User: The target is a bacterial N-acetyltransferase.

Target sequence: MIRVVQKTDITKVADIWLDTNIKAHNFISAQYWESNYEMVKEMLLQAEVYVCESNGEIQGFIGLNGDYIEGIFVCDRLQSQGIGKLLLDFVKESRTQLSLNVYQKNTRAIHFYQREGFEIQNEGLDEATGEKDYVMTWR

Starting nanobody: QLQLVESGGGLVQAGGSLRLSCTASGSALVMGWFRQGPGKEREFVAVINLENGNTYYVDSVKGRFTISRDNAKNTLYLQMNSLKSEDTAVYYCAASHGLLNPMSYWGKGTRVTVSS

Reply: All structures and binding effects here are computed rather than measured, so they may be mistaken.

User: What does Asn54Tyr/Met103Ile do to the binder?

Reply: Predicted affinity is higher. Asn54 only grazes the target's Gln46, whereas the larger Tyr54 lies against Glu42, Met43 and Gln46 and hydrogen-bonds to Glu42. Ile103 keeps methionine's contacts with target Asn36 and Met39. The added helix coverage may explain the gain, though neither replacement is isolated here. Both enter the parent sequence.

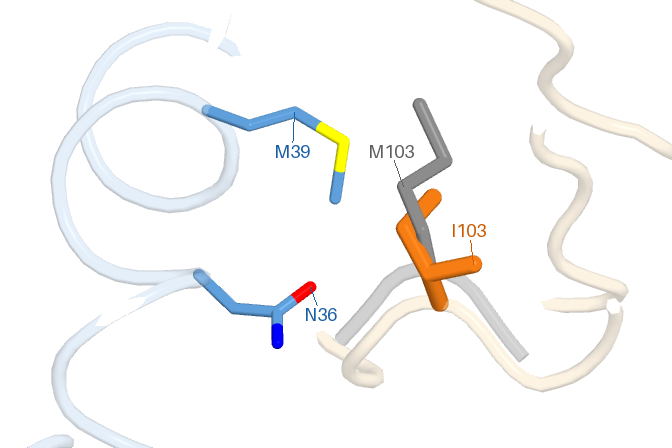
Met103Ile, with the old side chain gray, the new one orange, and target Asn36 and Met39 blue. Here and below, any dashes link polar atoms that lie close in one sampled model; the text follows the consensus of the predictions, so the two can differ.

User: And Asn49Ile/Pro102Ala on top of that?

Reply: This mutant also has higher predicted affinity and becomes the parent sequence. Ile49 settles against target Met43 and Gln46, where asparagine hardly reaches. Ala102 loses proline's contact with target Trp17 but keeps Tyr32, Trp33 and Asn36. A nonpolar partner plausibly suits Met43, although either replacement could be responsible.

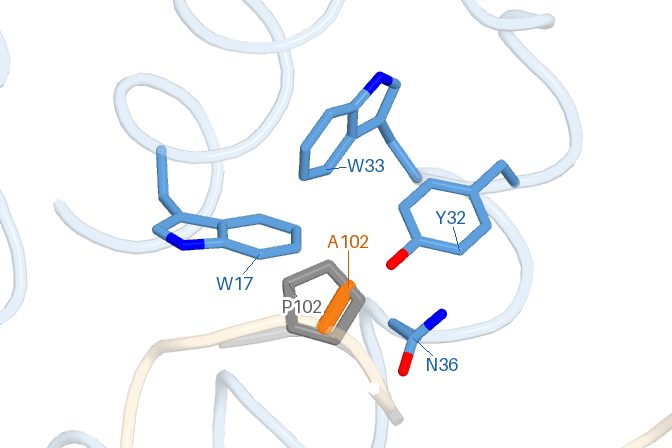
Pro102Ala with target Trp17, Tyr32, Trp33 and Asn36.

User: What about Tyr54Asn/Gly98Asn?

Reply: Predicted affinity is lower, so neither is kept. Asn98 reaches target Tyr68, but Asn54 gives up tyrosine's helix packing and its bond to target Glu42. Binder Gln1 also loses a hydrogen bond to target Glu127.

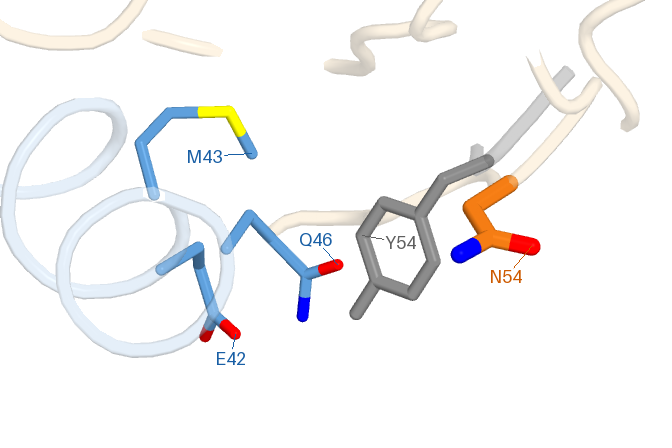
Tyr54Asn with target Glu42, Met43 and Gln46.

User: How does Glu51Asn fare?

Reply: Predicted affinity is about the same, and Glu51 stays. Neither side chain makes a lasting target contact, which probably explains why removing the charge matters little.

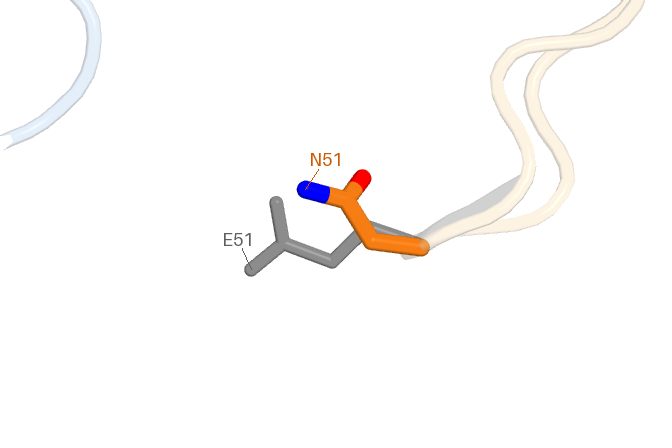
Glu51Asn, with no target residue near enough to draw.

User: And Gly98Asn alone?

Reply: It leaves predicted affinity essentially unchanged. Glycine just brushes target Glu70, while asparagine rests on Tyr68 and Glu70. Binder Gln1 again loses its bond, perhaps offsetting that packing. The parent sequence keeps Gly98.

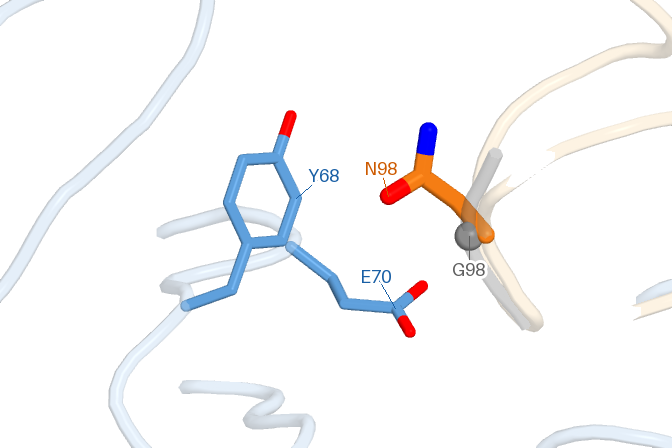
Gly98Asn with target Tyr68 and Glu70.

User: What happens with Tyr56Phe?

Reply: Predicted affinity holds level. Both rings lie against target Glu42, suggesting that the hydroxyl adds little. Tyr56 remains.

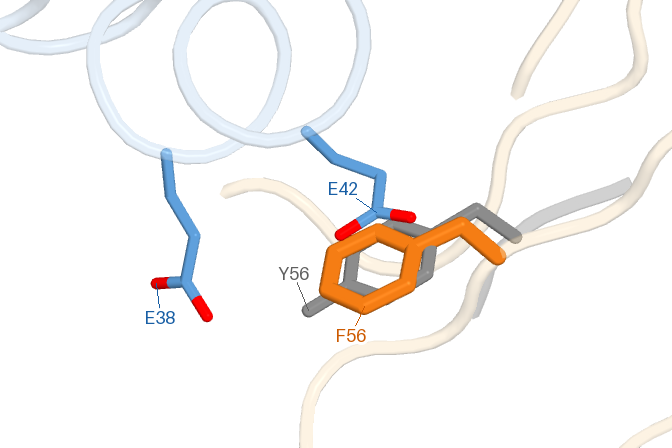
Tyr56Phe with target Glu38 and Glu42.

User: What does Asn101Arg do?

Reply: It gives higher predicted affinity and joins the parent sequence. The binder's asparagine only skims target Met39, Val40, Tyr68 and Glu70. Arginine hydrogen-bonds to Tyr68 and packs against both that ring and the target's own Asn101. Its length seems to bring these strand residues within reach.

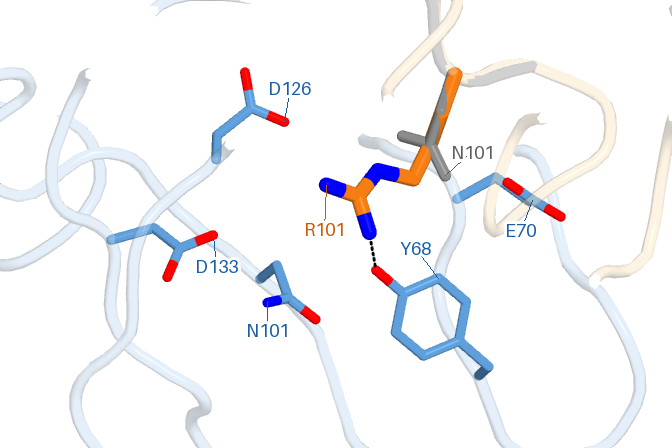
Asn101Arg with target Tyr68, Glu70, Asn101, Asp126 and Asp133.

User: How about Leu29Phe/Ser104Gly?

Reply: Predicted affinity is lower, and the pair is dropped. Phe29 meets target Asn65 more fully than leucine does, and Gly104 keeps serine's backbone bond to target Ala128. The contacts don't explain the loss, though glycine might loosen the loop.

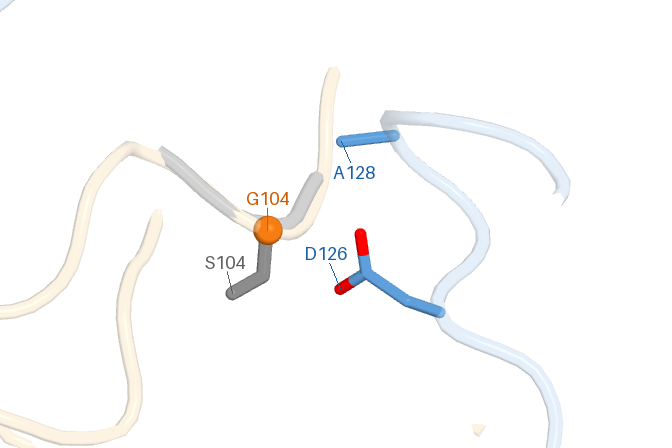
Ser104Gly with target Asp126 and Ala128.

User: And Arg101Ser/Ile103Trp?

Reply: Predicted affinity is far lower, so the parent sequence stands. Ser101 hydrogen-bonds to target Glu70 but abandons arginine's contacts with Tyr68 and Asn101. Trp103 still touches target Met39, yet lacks isoleucine's backbone bonds to Tyr32 and Asn36. Lost reach and added bulk may both contribute.

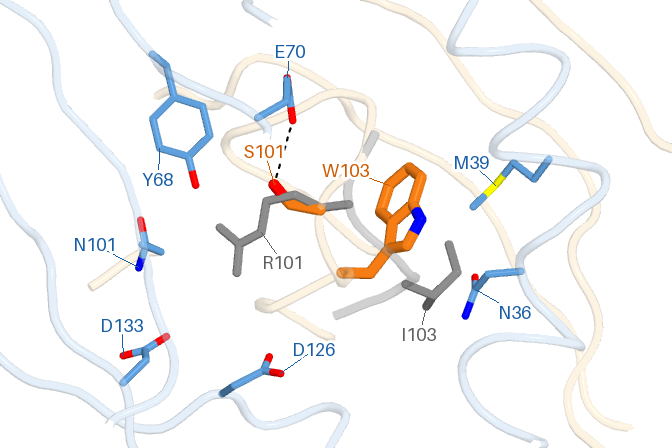
Arg101Ser/Ile103Trp with target residues including Asn36, Met39, Tyr68, Glu70 and Asn101.

User: What comes of Ser104Tyr/Tyr105Val?

Reply: This mutant has lower predicted affinity and is set aside. The backbone bond from position 104 to target Ala128 survives, but Val105 loses tyrosine's packing against target Glu127 and scarcely reaches Ala128. That is a plausible cause, though Tyr104 could share the blame.

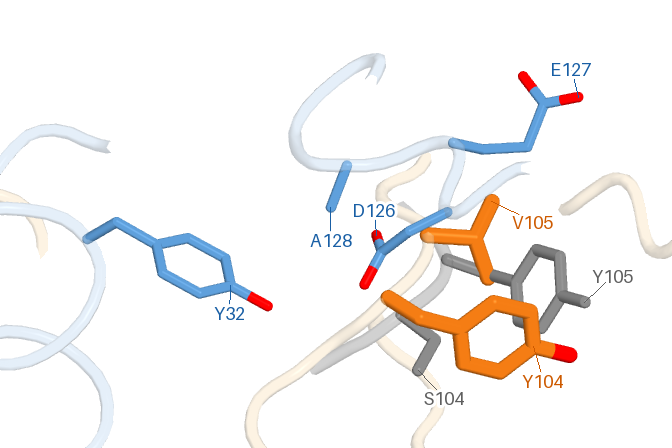
Ser104Tyr/Tyr105Val with target Tyr32, Asp126, Glu127 and Ala128.

User: What about Ile103Arg?

Reply: Predicted affinity is lower, so Ile103 stays. Arginine leaves target Tyr32, Asn36 and Met39 for Gly124, Leu125 and a salt bridge with Asp133. The binder shifts, and its Leu100 loses a backbone bond to target Trp17. The new charge pair apparently cannot repay the disrupted helix contacts.

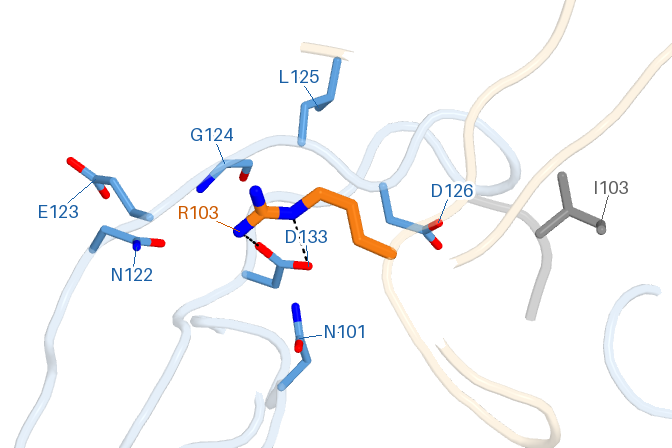
Ile103Arg, with the old binder laid onto the new pose, near target residues including Gly124, Leu125 and Asp133.

User: How does Ala102Gln/Tyr105Asn do?

Reply: Its predicted affinity is much lower, and neither replacement is kept. Gln102 retains target Tyr32 and Trp33 and hydrogen-bonds to target Tyr103, but loses alanine's contact with Asn36. Asn105 trades ring packing against target Glu127 for a hydrogen bond. Polar groups must shed water to form such bonds, which may make these poor trades.

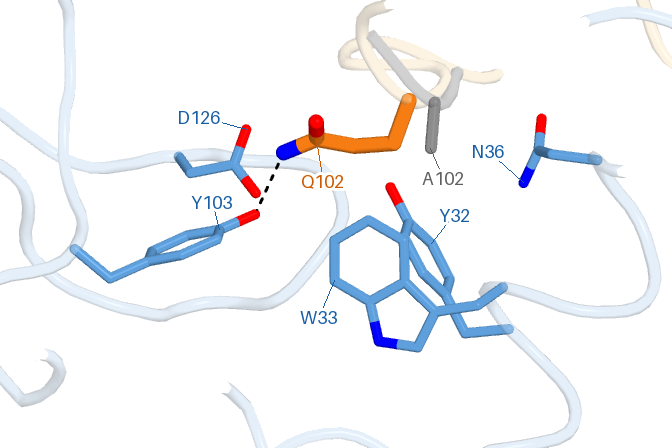
Ala102Gln with target Tyr32, Trp33, Asn36, Tyr103 and Asp126.

User: And Leu100Asn?

Reply: Predicted affinity is far lower. The binder's Leu100 nestles among target Met43, Leu44, Ala47 and Glu70, with backbone bonds to Trp17 and Glu70. The mutant cannot be placed reliably, so its contacts are unknown. Leucine probably serves as a hydrophobic anchor, and it is retained.

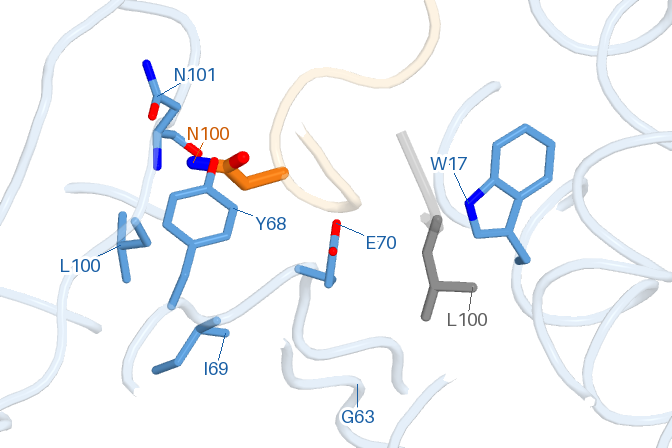
Leu100Asn laid onto the parent's pose, with target residues including Trp17, Tyr68 and Glu70.

User: What does Ile103Ala do?

Reply: It yields lower predicted affinity and is not adopted. Alanine preserves the backbone bonds to target Tyr32 and Asn36 but falls short of Met39, suggesting that isoleucine's nonpolar packing matters in itself.

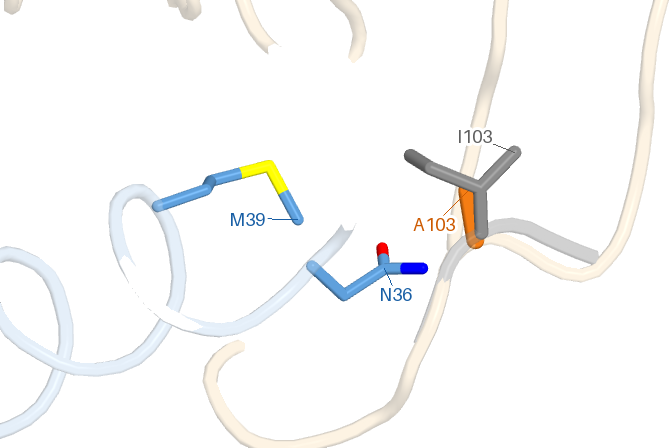
Ile103Ala with target Asn36 and Met39.

User: And Tyr54Asn by itself?

Reply: Predicted affinity hardly moves, and Tyr54 stays. Its contacts with target Glu42, Met43 and Gln46 largely vanish, but binder Tyr56 picks up Met43 and Gln46, hydrogen-bonding to the latter, and may compensate. Tyr54Asn and Gly98Asn thus each look tolerable alone despite their joint cost, although the parent sequence has since gained Arg101.

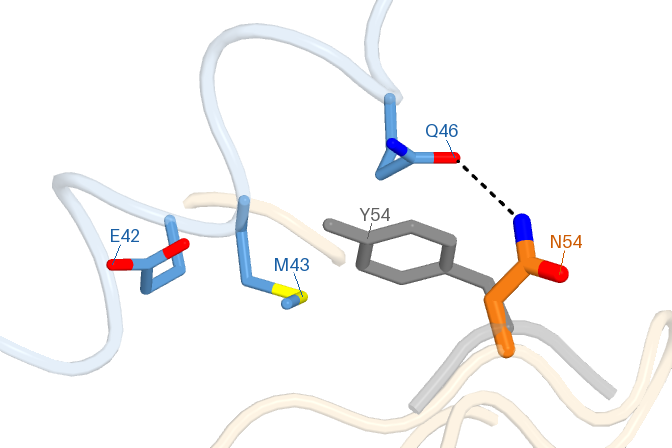
Tyr54Asn beside target Glu42, Met43 and Gln46.

User: How about Leu99Arg?

Reply: Predicted affinity is similar, so Leu99 remains. Arginine loses target Met43 but keeps Ala47 and the backbone bond to Glu70, while lying along Gln46 and bonding to its backbone. These changes seem to cancel.

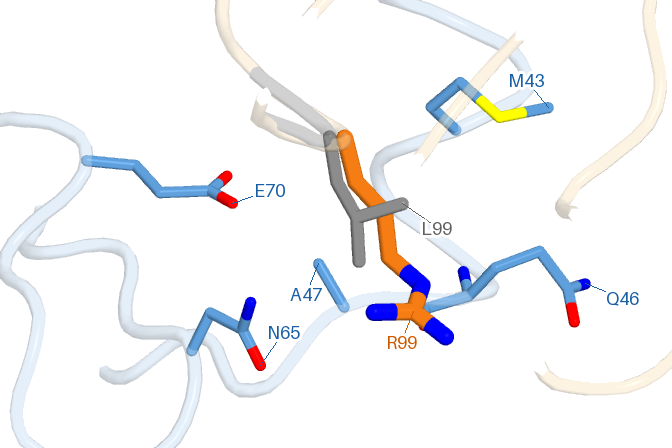
Leu99Arg with target Met43, Gln46, Ala47, Asn65 and Glu70.

User: What happens with Tyr54Asn/Ile103Ala?

Reply: Predicted affinity is far lower, a bigger drop than with Ile103Ala alone, and the pair is rejected. Ala103 loses target Met39 while Asn54 loses Glu42 and Met43, although binder Tyr56 steps in again. Losing Tyr54 may be affordable only while Ile103 holds the same helical stretch.

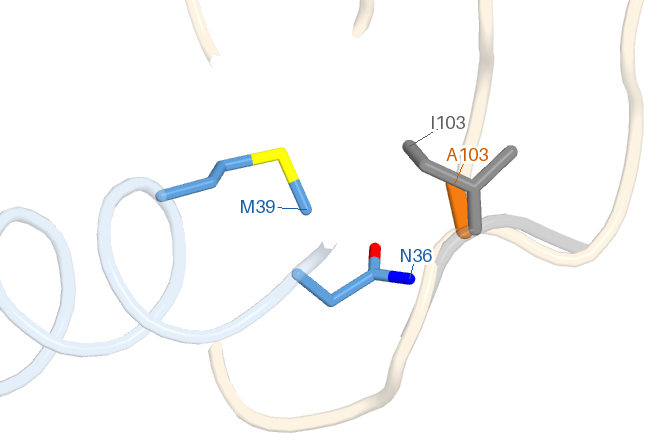
Ile103Ala beside target Asn36 and Met39.

User: And Tyr54Ile?

Reply: There is little change in predicted affinity, and the parent sequence stands. Of tyrosine's target partners, isoleucine keeps only Gln46. Binder Tyr56 again takes up Met43 and Gln46, consistent with a backup role.

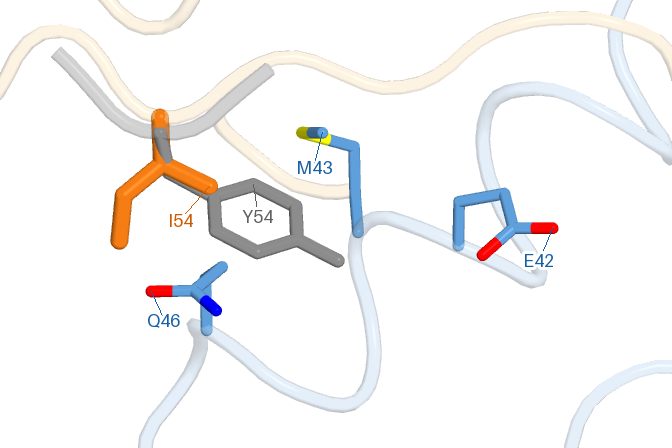
Tyr54Ile with target Glu42, Met43 and Gln46.

User: Which design comes out best?

Reply: The one carrying Asn49Ile/Asn54Tyr/Asn101Arg/Pro102Ala/Met103Ile, whose predicted affinity is far higher than the starting nanobody's and whose interface is confidently modelled.

Final sequence: QLQLVESGGGLVQAGGSLRLSCTASGSALVMGWFRQGPGKEREFVAVIILENGYTYYVDSVKGRFTISRDNAKNTLYLQMNSLKSEDTAVYYCAASHGLLRAISYWGKGTRVTVSS

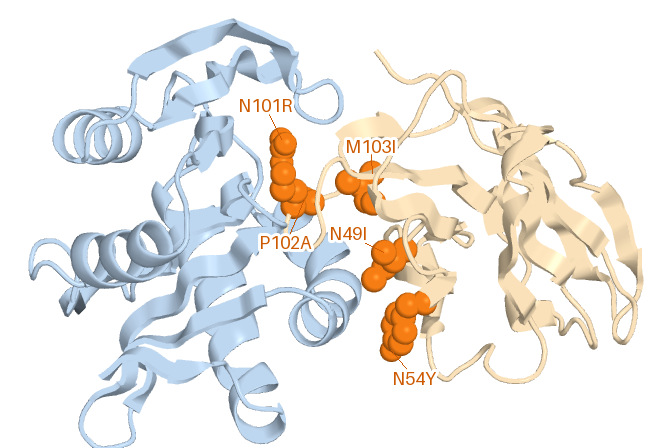
The final complex, with the target pale blue, the binder pale orange and side chains that differ from the start as orange spheres.

User: What does this target want from a binder?

Reply: The predictions favor nonpolar cover for the target's helical surface around Met39 and Met43, held by backbone hydrogen bonds from binder positions 99 to 104. Leucine at 100 and isoleucine at 103 appear central, with a long arginine at 101 reaching target Tyr68. Isoleucine at 49, a small alanine at 102 and an aromatic ring at 105 are also favored, though only on evidence from paired replacements. Binder positions 51, 54, 56, 98 and 99 tolerate the single replacements tried.

The predictions argue against a polar asparagine at 100, a tiny, charged or possibly very bulky residue at 103, and trimming 54 and 103 together. A new hydrogen bond or salt bridge is no assurance of higher predicted affinity when it costs existing packing.